# Minibinder mutants against isoleucine–tRNA ligase

The target is isoleucine–tRNA ligase from a Lachnospiraceae bacterium, possibly a single domain of it.

Target sequence: MSREDLLIESAQMEGYVSENDNGITVVLDTNLSEELLEEGFVREIISKVQTMRKEAGFEVMDKIEITYEGTEKAETVFAANAGTIGDETLALSVKKTAPAGYVKEWKINGENVTLGVERV

Starting design, an 88-residue minibinder: SRERSLRESFRMLRELRAAARRGRGVLRANAIDFIYLMMVVERYEEVGFQGDAAEREIYRRWRELPASLRRLLHRAYRKGRAAVAANQ

Structure prediction before any mutation:
């Protein structure tokens, strides 16, 4: 049994998802630690904020303020990672308060999150 | 960490290129690092956001992959995000 056969066989196991096309298979391990899950959530937040900057017509280097509300789980991630989120989105503040400015509701990894971005 | 996800992105792209050249192969990755790679791609394609030098290189290498493989990766991306969401 080849290494490739063993990798494909492991993809049939619980906690893995896969996609295949014409002899190429992608196997994603979804057995994720709490640390990796939190990291992924932060990356989704950053991605959504970058999308909102573009939609609101902000320039690439504009500084912003971020406001958020969401589920307890989402707000915990925001609170623990406000520095990283701010640094990567050019936000001068990341605050748990009524979302203001350009506002959108999101569902991030199953959690409801409302974000506001406002150009400084 | 971002450093790990960058290293993993370049590993994944290297392996995908090799698989494309062979006409077969298996890429294995954790869902979070794979989603990072695809989110970089998504930012370039949908938002037009310019990343730093590392992210620009990720996108440059992405564009060198065959279109059929890029479509496969987008399917894996959607499935991976759904699985992570269900895991919450």
């Amino acid at each position: 049994m080849s290494r490739e056969d063993l990798l494909i066989e492991s993809a049939q196991m619980e906690g893995y998802v896969s996609e295949n096309d014409n002899g190429i298979t992608v196997v994603l391990d979804t057995n994720l630690s709490e640390e990796l899950l939190e990291e992924g959530f932060v990356r989704e937040i950053i991605s959504k904020v970058q999308t909102m900057r573009k939609e609101a017509g902000f320039e690439v280097m504009d500084k912003i303020e971020i406001t958020y509300e969401g589920t307890e789980k989402a707000e915990t991630v925001f609170a623990a990672n406000a520095g990283t989120i701010g640094d990567e989105t050019l936000a001068l503040s990341v605050k748990k308060t009524a979302p203001a400015g350009y506002v959108k509701e999101w569902k991030i990894n199953g959690e409801n999150v409302t974000l506001g971005v406002e150009r400084v | 960490s971002r450093e790990r996800s960058l290293r993993e992105s370049f590993r994944m792209l290297r392996e995908l290129r090799a698989a494309a050249r062979r006409g077969r192969g298996v890429l294995r990755a954790n869902a979070i690092d794979f989603i990072y790679l695809m989110m970089v791609v998504e930012r370039y394609e949908e938002v037009g956001f310019q990343g730093d030098a590392a992210e620009r290189e990720i996108y440059r290498r992405w564009r060198e992959l065959p279109a059929s493989l890029r479509r496969l990766l987008h399917r894996a991306y959607r499935k991976g995000r759904a699985a992570v969401a269900a895991n919450q």

All structures and outcomes here were computed by a model; none has been tested in an experiment.

## Q88L

The Q88L mutant ranked level with the starting design, which stayed the best design so far. Gln88 sits in the binder's C-terminal loop, where it came only loosely near the target's Lys73, Asn109 and Glu111. Leu88 packed against Asn109 instead. These target residues are all polar or charged, which may be why a nonpolar side chain was not expected to help.

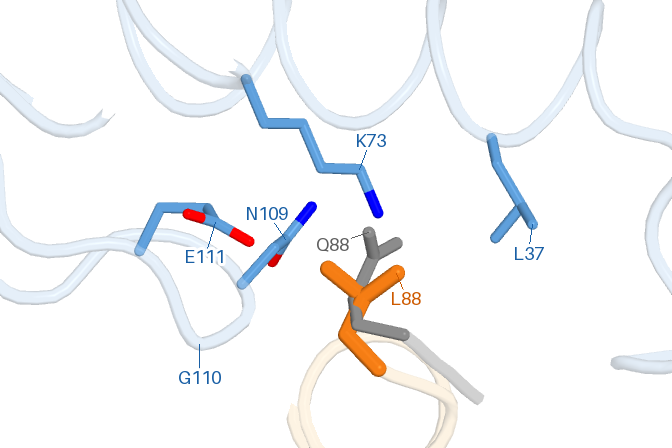
Q88L, with the old side chain in gray, the new one in orange and the target's Leu37, Lys73, Asn109, Gly110 and Glu111 in blue. The close-ups each come from a single predicted structure, whose polar contacts are dashed; the text goes by what most predictions agree on, which may be fewer bonds.

## R2W

R2W brought no predicted change, so the starting design was kept. Arg2, near the start of the binder's first helix, made only light contact with the target's Arg43 and Glu88. Trp2 packed on Arg43 and Ile46, but the binder's Tyr36 lost its own packing on Arg43, and Val47 lost a backbone hydrogen bond to Lys54. The gain and the losses may have cancelled out.

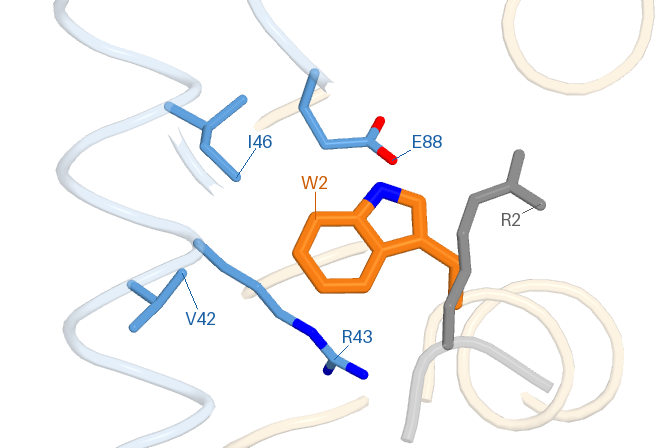
R2W beside the target's Val42, Arg43, Ile46 and Glu88.

## R81F and Q88R

The mutant carrying R81F and Q88R ranked lower than the best design so far and was dropped. Arg81, on the binder's last helix, formed a salt bridge with the target's Glu44, though it also lay close to the like-charged Lys48. Phe81 still packed on Glu44 but could not pair with its charge. At position 88, Arg touched Leu37 and Asn109 only lightly, much as Gln had touched its own neighbors. The binder's Ala85 also lost its packing on Asn109. With two mutations at once, the predicted loss cannot be assigned to either.

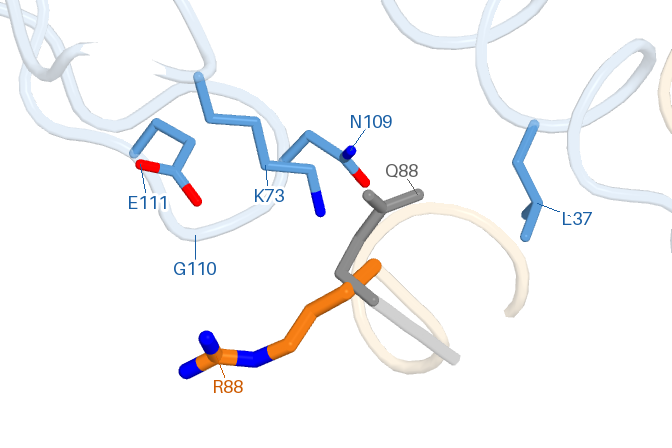
Q88R near the target's Leu37, Lys73, Asn109, Gly110 and Glu111.

## A20M and I32S

Together, A20M and I32S were predicted to weaken binding, and the starting design was retained. Ala20, on the first helix, only grazed the target's Ile24, and Met20 did no more. Ile32, on the second helix, packed against Leu32, Leu36 and Gly40; Ser32 kept the two leucines but lost Gly40. A small polar side chain probably suits this greasy patch less well than Ile, although the pair does not isolate that effect.

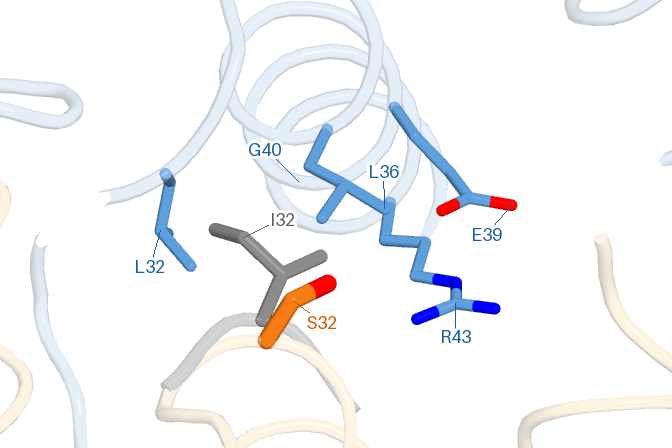
I32S against the target's Leu32, Leu36, Glu39, Gly40 and Arg43.

## N87Q

N87Q ranked higher and became the best design so far. Near the end of the last helix, the side chain of Asn87 hydrogen-bonded to the backbone of the target's Thr30. Gln87 has the same amide group on a longer arm, and it kept that bond. Backbone hydrogen bonds from the binder's Ser1 to Arg43 and from Val47 to Lys54 disappeared, so the listed contacts do not explain the predicted gain.

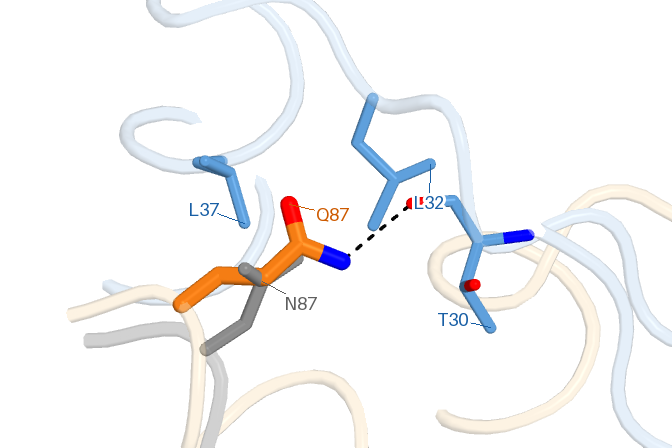
N87Q beside the target's Thr30, Leu32 and Leu37.

## Q50F

Added to the N87Q design, Q50F was predicted to tighten binding, and the double mutant became the best design so far. Gln50 lies in a binder loop and had packed on the target's Lys54. Phe50 made no steady contact with the target at all. The predicted gain therefore did not come from a visible new contact, and its cause is unclear.

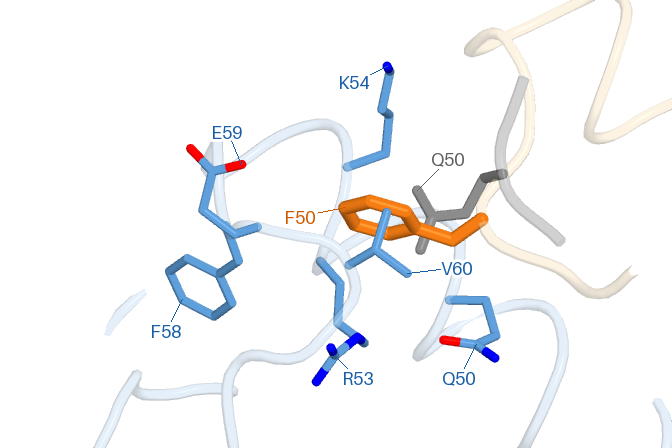
Q50F near the target's Gln50, Arg53, Lys54, Phe58, Glu59 and Val60.

## A85H

The A85H mutant ranked lower, so the design with N87Q and Q50F was kept. Ala85, on the last helix, packed on the target's Asn109, and His85 did the same. The binder's Gln88 even picked up a hydrogen bond to Lys73. Nothing in these contacts accounts for the predicted loss; the larger ring may simply fit less comfortably than Ala.

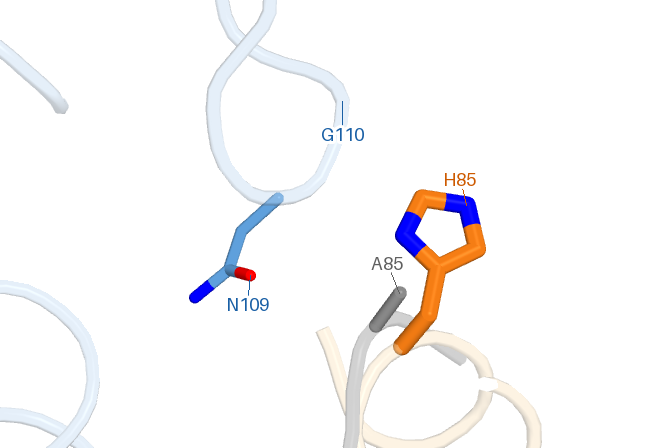
A85H beside the target's Asn109 and Gly110.

## F50W and G80I

This mutant, with F50W and G80I, ranked far lower and was not carried forward. Trp50 packed on the target's Val60, where Phe50 had made no steady contact. On the last helix, Gly80 had lain close to Val17 and Leu28, and Ile80 packed on both and on Thr30. In the same model, the binder's Ala76 lost its packing on Val26, and Ala83 lost Thr30. Extra bulk at position 80 may have pushed these neighbors aside, but the two mutations were not tested apart.

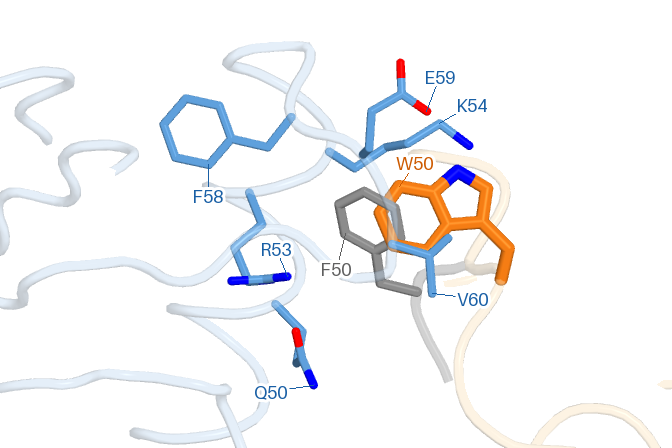
F50W near the target's Gln50, Arg53, Lys54, Phe58, Glu59 and Val60.

## N30S and M39F

The combination of N30S and M39F was expected to hurt badly, and the best design so far did not change. Asn30, on the binder's strand, packed on the target's Leu36, while the shorter Ser30 only skimmed Asp29 and Leu32. On the second helix, Met39 packed on Arg43 and Glu44; Phe39 kept both and added Ser47. Elsewhere, the binder's Val47 lost Thr51 and Lys54, and Ala85 lost Asn109. Those losses may have outweighed what Phe39 gained, though the share of each mutation is unknown.

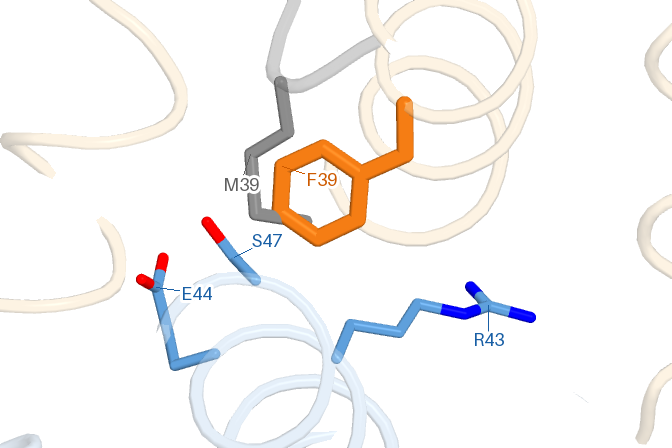
M39F, from the mutant that also carried N30S, beside the target's Arg43, Glu44 and Ser47.

## V47E and A76L

V47E and A76L together gave a predicted loss, and the mutant was set aside. Val47, at the far end of the second helix, packed on the target's Thr51 and Lys54, whereas Glu47 held no steady contact. On the last helix, Ala76 packed on Glu19 and Val26, and Leu76 reached Val17, Ser18 and Leu28 as well. The binder's Leu69 and Leu72 meanwhile lost Ile24. The larger Leu76 may have gained its contacts at its neighbors' expense, but the lost Val47 packing could matter just as much.

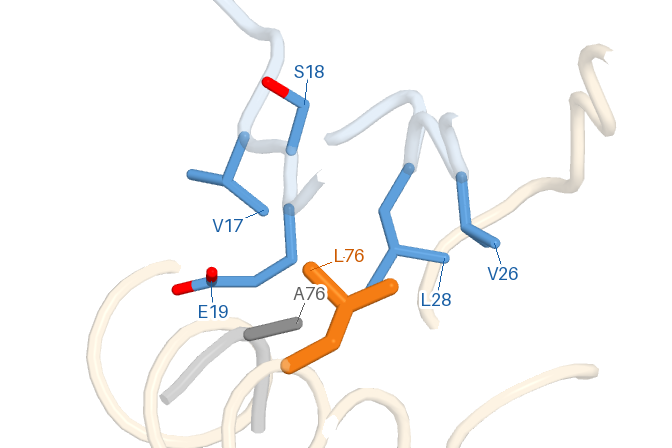
A76L against the target's Val17, Ser18, Glu19, Val26 and Leu28.

## N30D and M39F

With N30D and M39F, the mutant ranked far below the best design so far, which still carried only N87Q and Q50F. Asp30 gave up the packing on the target's Leu36 and sat close to Asp29, where two negative charges would be expected to repel. Phe39 moved from Arg43 and Glu44 to Ile46 and Ser47. The binder's Arg28 gained a salt bridge with Asp29, but Val47 again lost Thr51 and Lys54. Neither mutation can be blamed on its own.

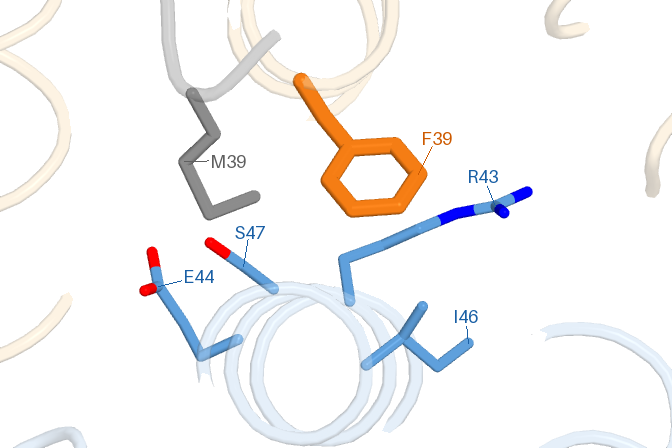
M39F, from the mutant that also carried N30D, beside the target's Arg43, Glu44, Ile46 and Ser47.

## S5L and M39L

S5L and M39L together ranked higher, and both were carried forward with N87Q and Q50F as the best design so far. Ser5, on the first helix, had only brushed the target's Glu39; Leu5 packed on Glu39 and Arg43. Leu39 kept Met39's contacts with Arg43 and Glu44 and added Ser47. Both leucines may pack along the carbon chains of these charged residues, but how much each contributed was not separated.

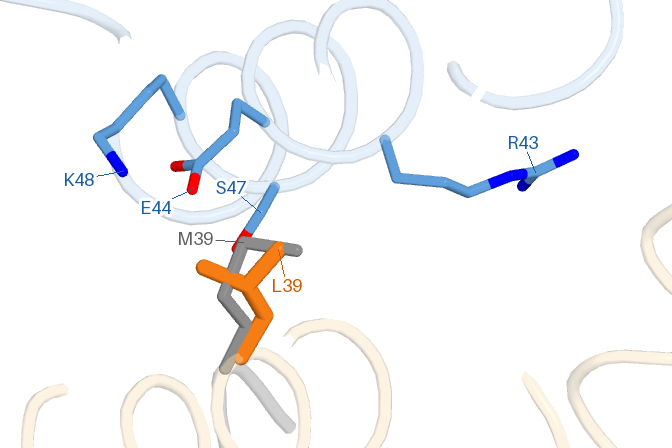
M39L beside the target's Arg43, Glu44, Ser47 and Lys48.

## I32F

Tested alone, I32F was predicted to bind far more weakly, and the best design so far stood. Ile32 packed on the target's Leu32, Leu36 and Gly40. Phe32 touched all three and also Glu39 and Arg43, yet the binder's Leu5 lost Glu39 and Leu39 lost Arg43. The ring is probably too large for this spot and appears to crowd out its neighbors.

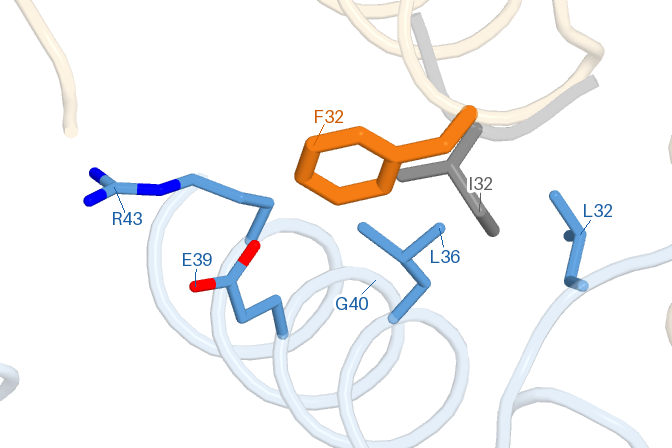
I32F against the target's Leu32, Leu36, Glu39, Gly40 and Arg43.

## L27R

L27R made no real difference to the ranking and was not adopted. Position 27 is on the binder's strand, where its backbone hydrogen-bonds with the backbones of the target's Thr25 and Val27. Arg27 kept both bonds. Since the backbone does the work here, the side chain probably matters little.

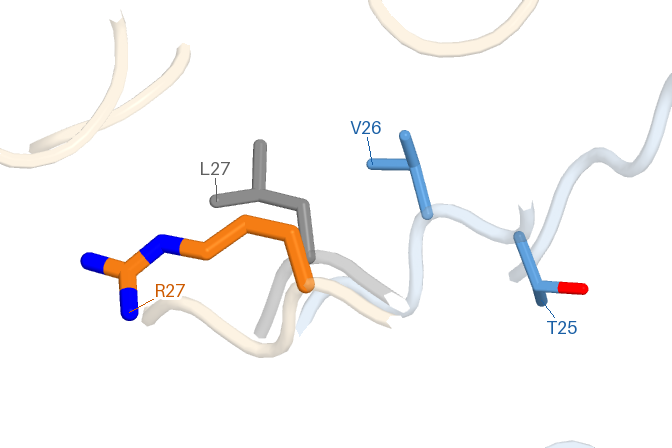
L27R beside the target's Thr25 and Val26.

## L69S and R81E

The L69S and R81E mutant came out even with the best design so far, which was left unchanged. Both positions are on the last helix. Leu69 had packed on the target's Ile24, and Ser69 lost that contact. Arg81 had a salt bridge with Glu44, and Glu81 instead placed a like charge near it. Both changes look unfavorable, so the contacts do not explain the flat result.

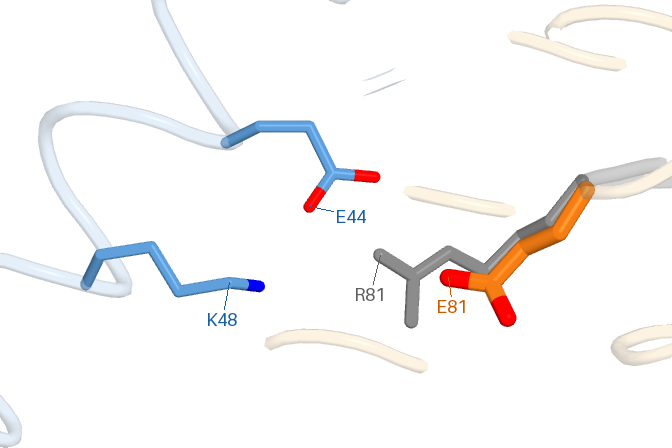
R81E near the target's Glu44 and Lys48.

## R43Q and Q88M

R43Q and Q88M together left the predicted binding much the same, so neither was kept. Arg43, on the second helix, packed on the target's Gln50, while Gln43 made only light contact with Ser47 and Gln50. Met88 packed on Leu37, Phe41, Lys73 and Asn109 and kept the backbone hydrogen bond to Lys73. The gain at one position may have offset the loss at the other.

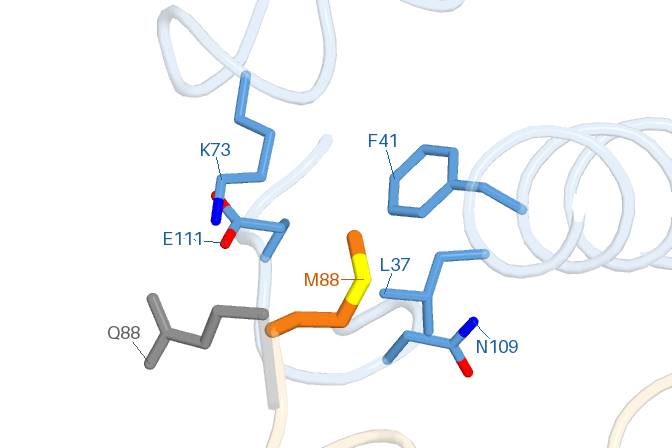
Q88M among the target's Leu37, Phe41, Lys73, Asn109 and Glu111.

## A19Y

The A19Y mutant ranked no differently from the best design so far, which was kept. Ala19, on the first helix, packed on the target's Ile24, and so did Tyr19. The larger aromatic side chain found no further partner, which may be why nothing was gained.

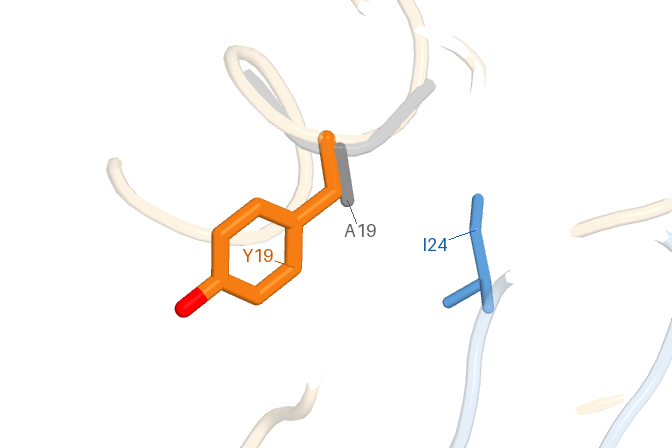
A19Y beside the target's Ile24.

## R2Q

R2Q also ranked on a par with the best design so far and was not taken up. Here Arg2 formed a salt bridge with the target's Glu88 while packing on the like-charged Arg43. Gln2 touched both only lightly. Losing an attraction and a repulsion together may have roughly balanced.

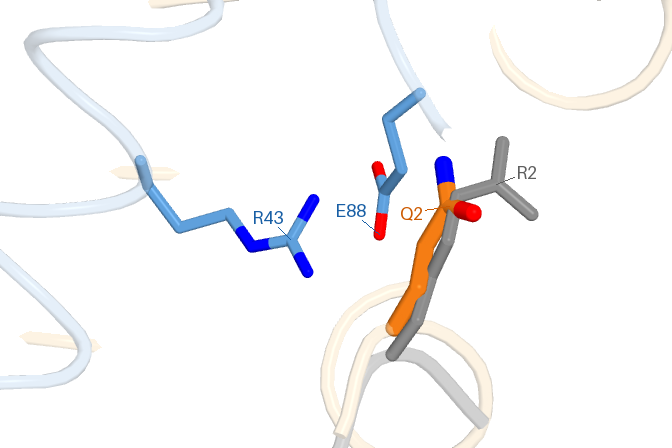
R2Q near the target's Arg43 and Glu88.

## Final design

The overall best is the design carrying S5L, M39L, Q50F and N87Q. It ranked far higher than the starting design, and its predicted interface is confident.

Final design: SRERLLRESFRMLRELRAAARRGRGVLRANAIDFIYLMLVVERYEEVGFFGDAAEREIYRRWRELPASLRRLLHRAYRKGRAAVAAQQ

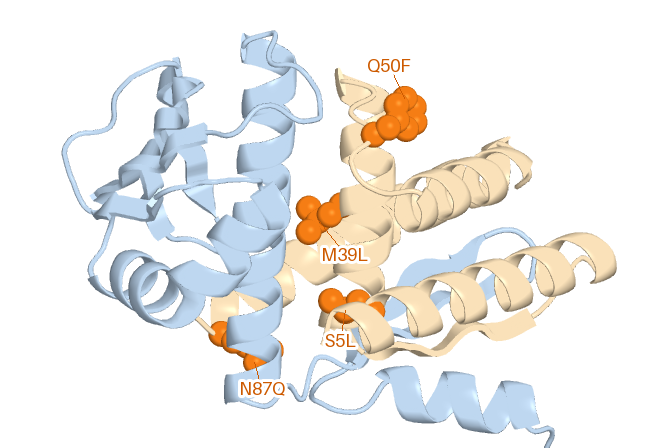
The whole final complex, with the target in pale blue, the binder in pale orange and the mutated side chains as orange spheres.

## What this target wants from a binder

The predictions favor a strand that pairs with the target's edge strand through backbone hydrogen bonds, here from positions 25, 27 and 29. The side chain at 27 seems free to vary. Asn30 is best left alone: Ser and Asp both appeared in mutants that ranked far lower, though always alongside M39F.

On the second helix, position 32 wants a mid-sized greasy side chain against Leu32, Leu36 and Gly40. Ile is favored; Phe alone hurt badly, and Ser did poorly in a pair. Leu at 5 and 39 is favored over the original Ser and Met, but only as a pair. Phe at 39 is a doubtful choice, since both mutants with it fell far behind.

On the last helix, Arg75 and Lys79 form salt bridges with Glu19 and hydrogen-bond to the backbones of Asn20 and Ser18. Neither was mutated, so keeping these positive charges is sensible but untested. Small residues are the safer choice at 76, 80 and 85: His85 hurt alone, while larger residues at 76 and 80 did so only in pairs. Gln87 is favored for its bond to Thr30's backbone.

Phe50 is favored without a clear reason. Positions 2 and 19 tolerated every change tried, and 88 accepted Leu alone. The salt bridge from Arg81 to Glu44 looks helpful on paper, but the predictions do not show that it is needed.

The broadest caution is against bulk: a larger side chain can add contacts of its own and still be expected to hurt when its neighbors lose theirs.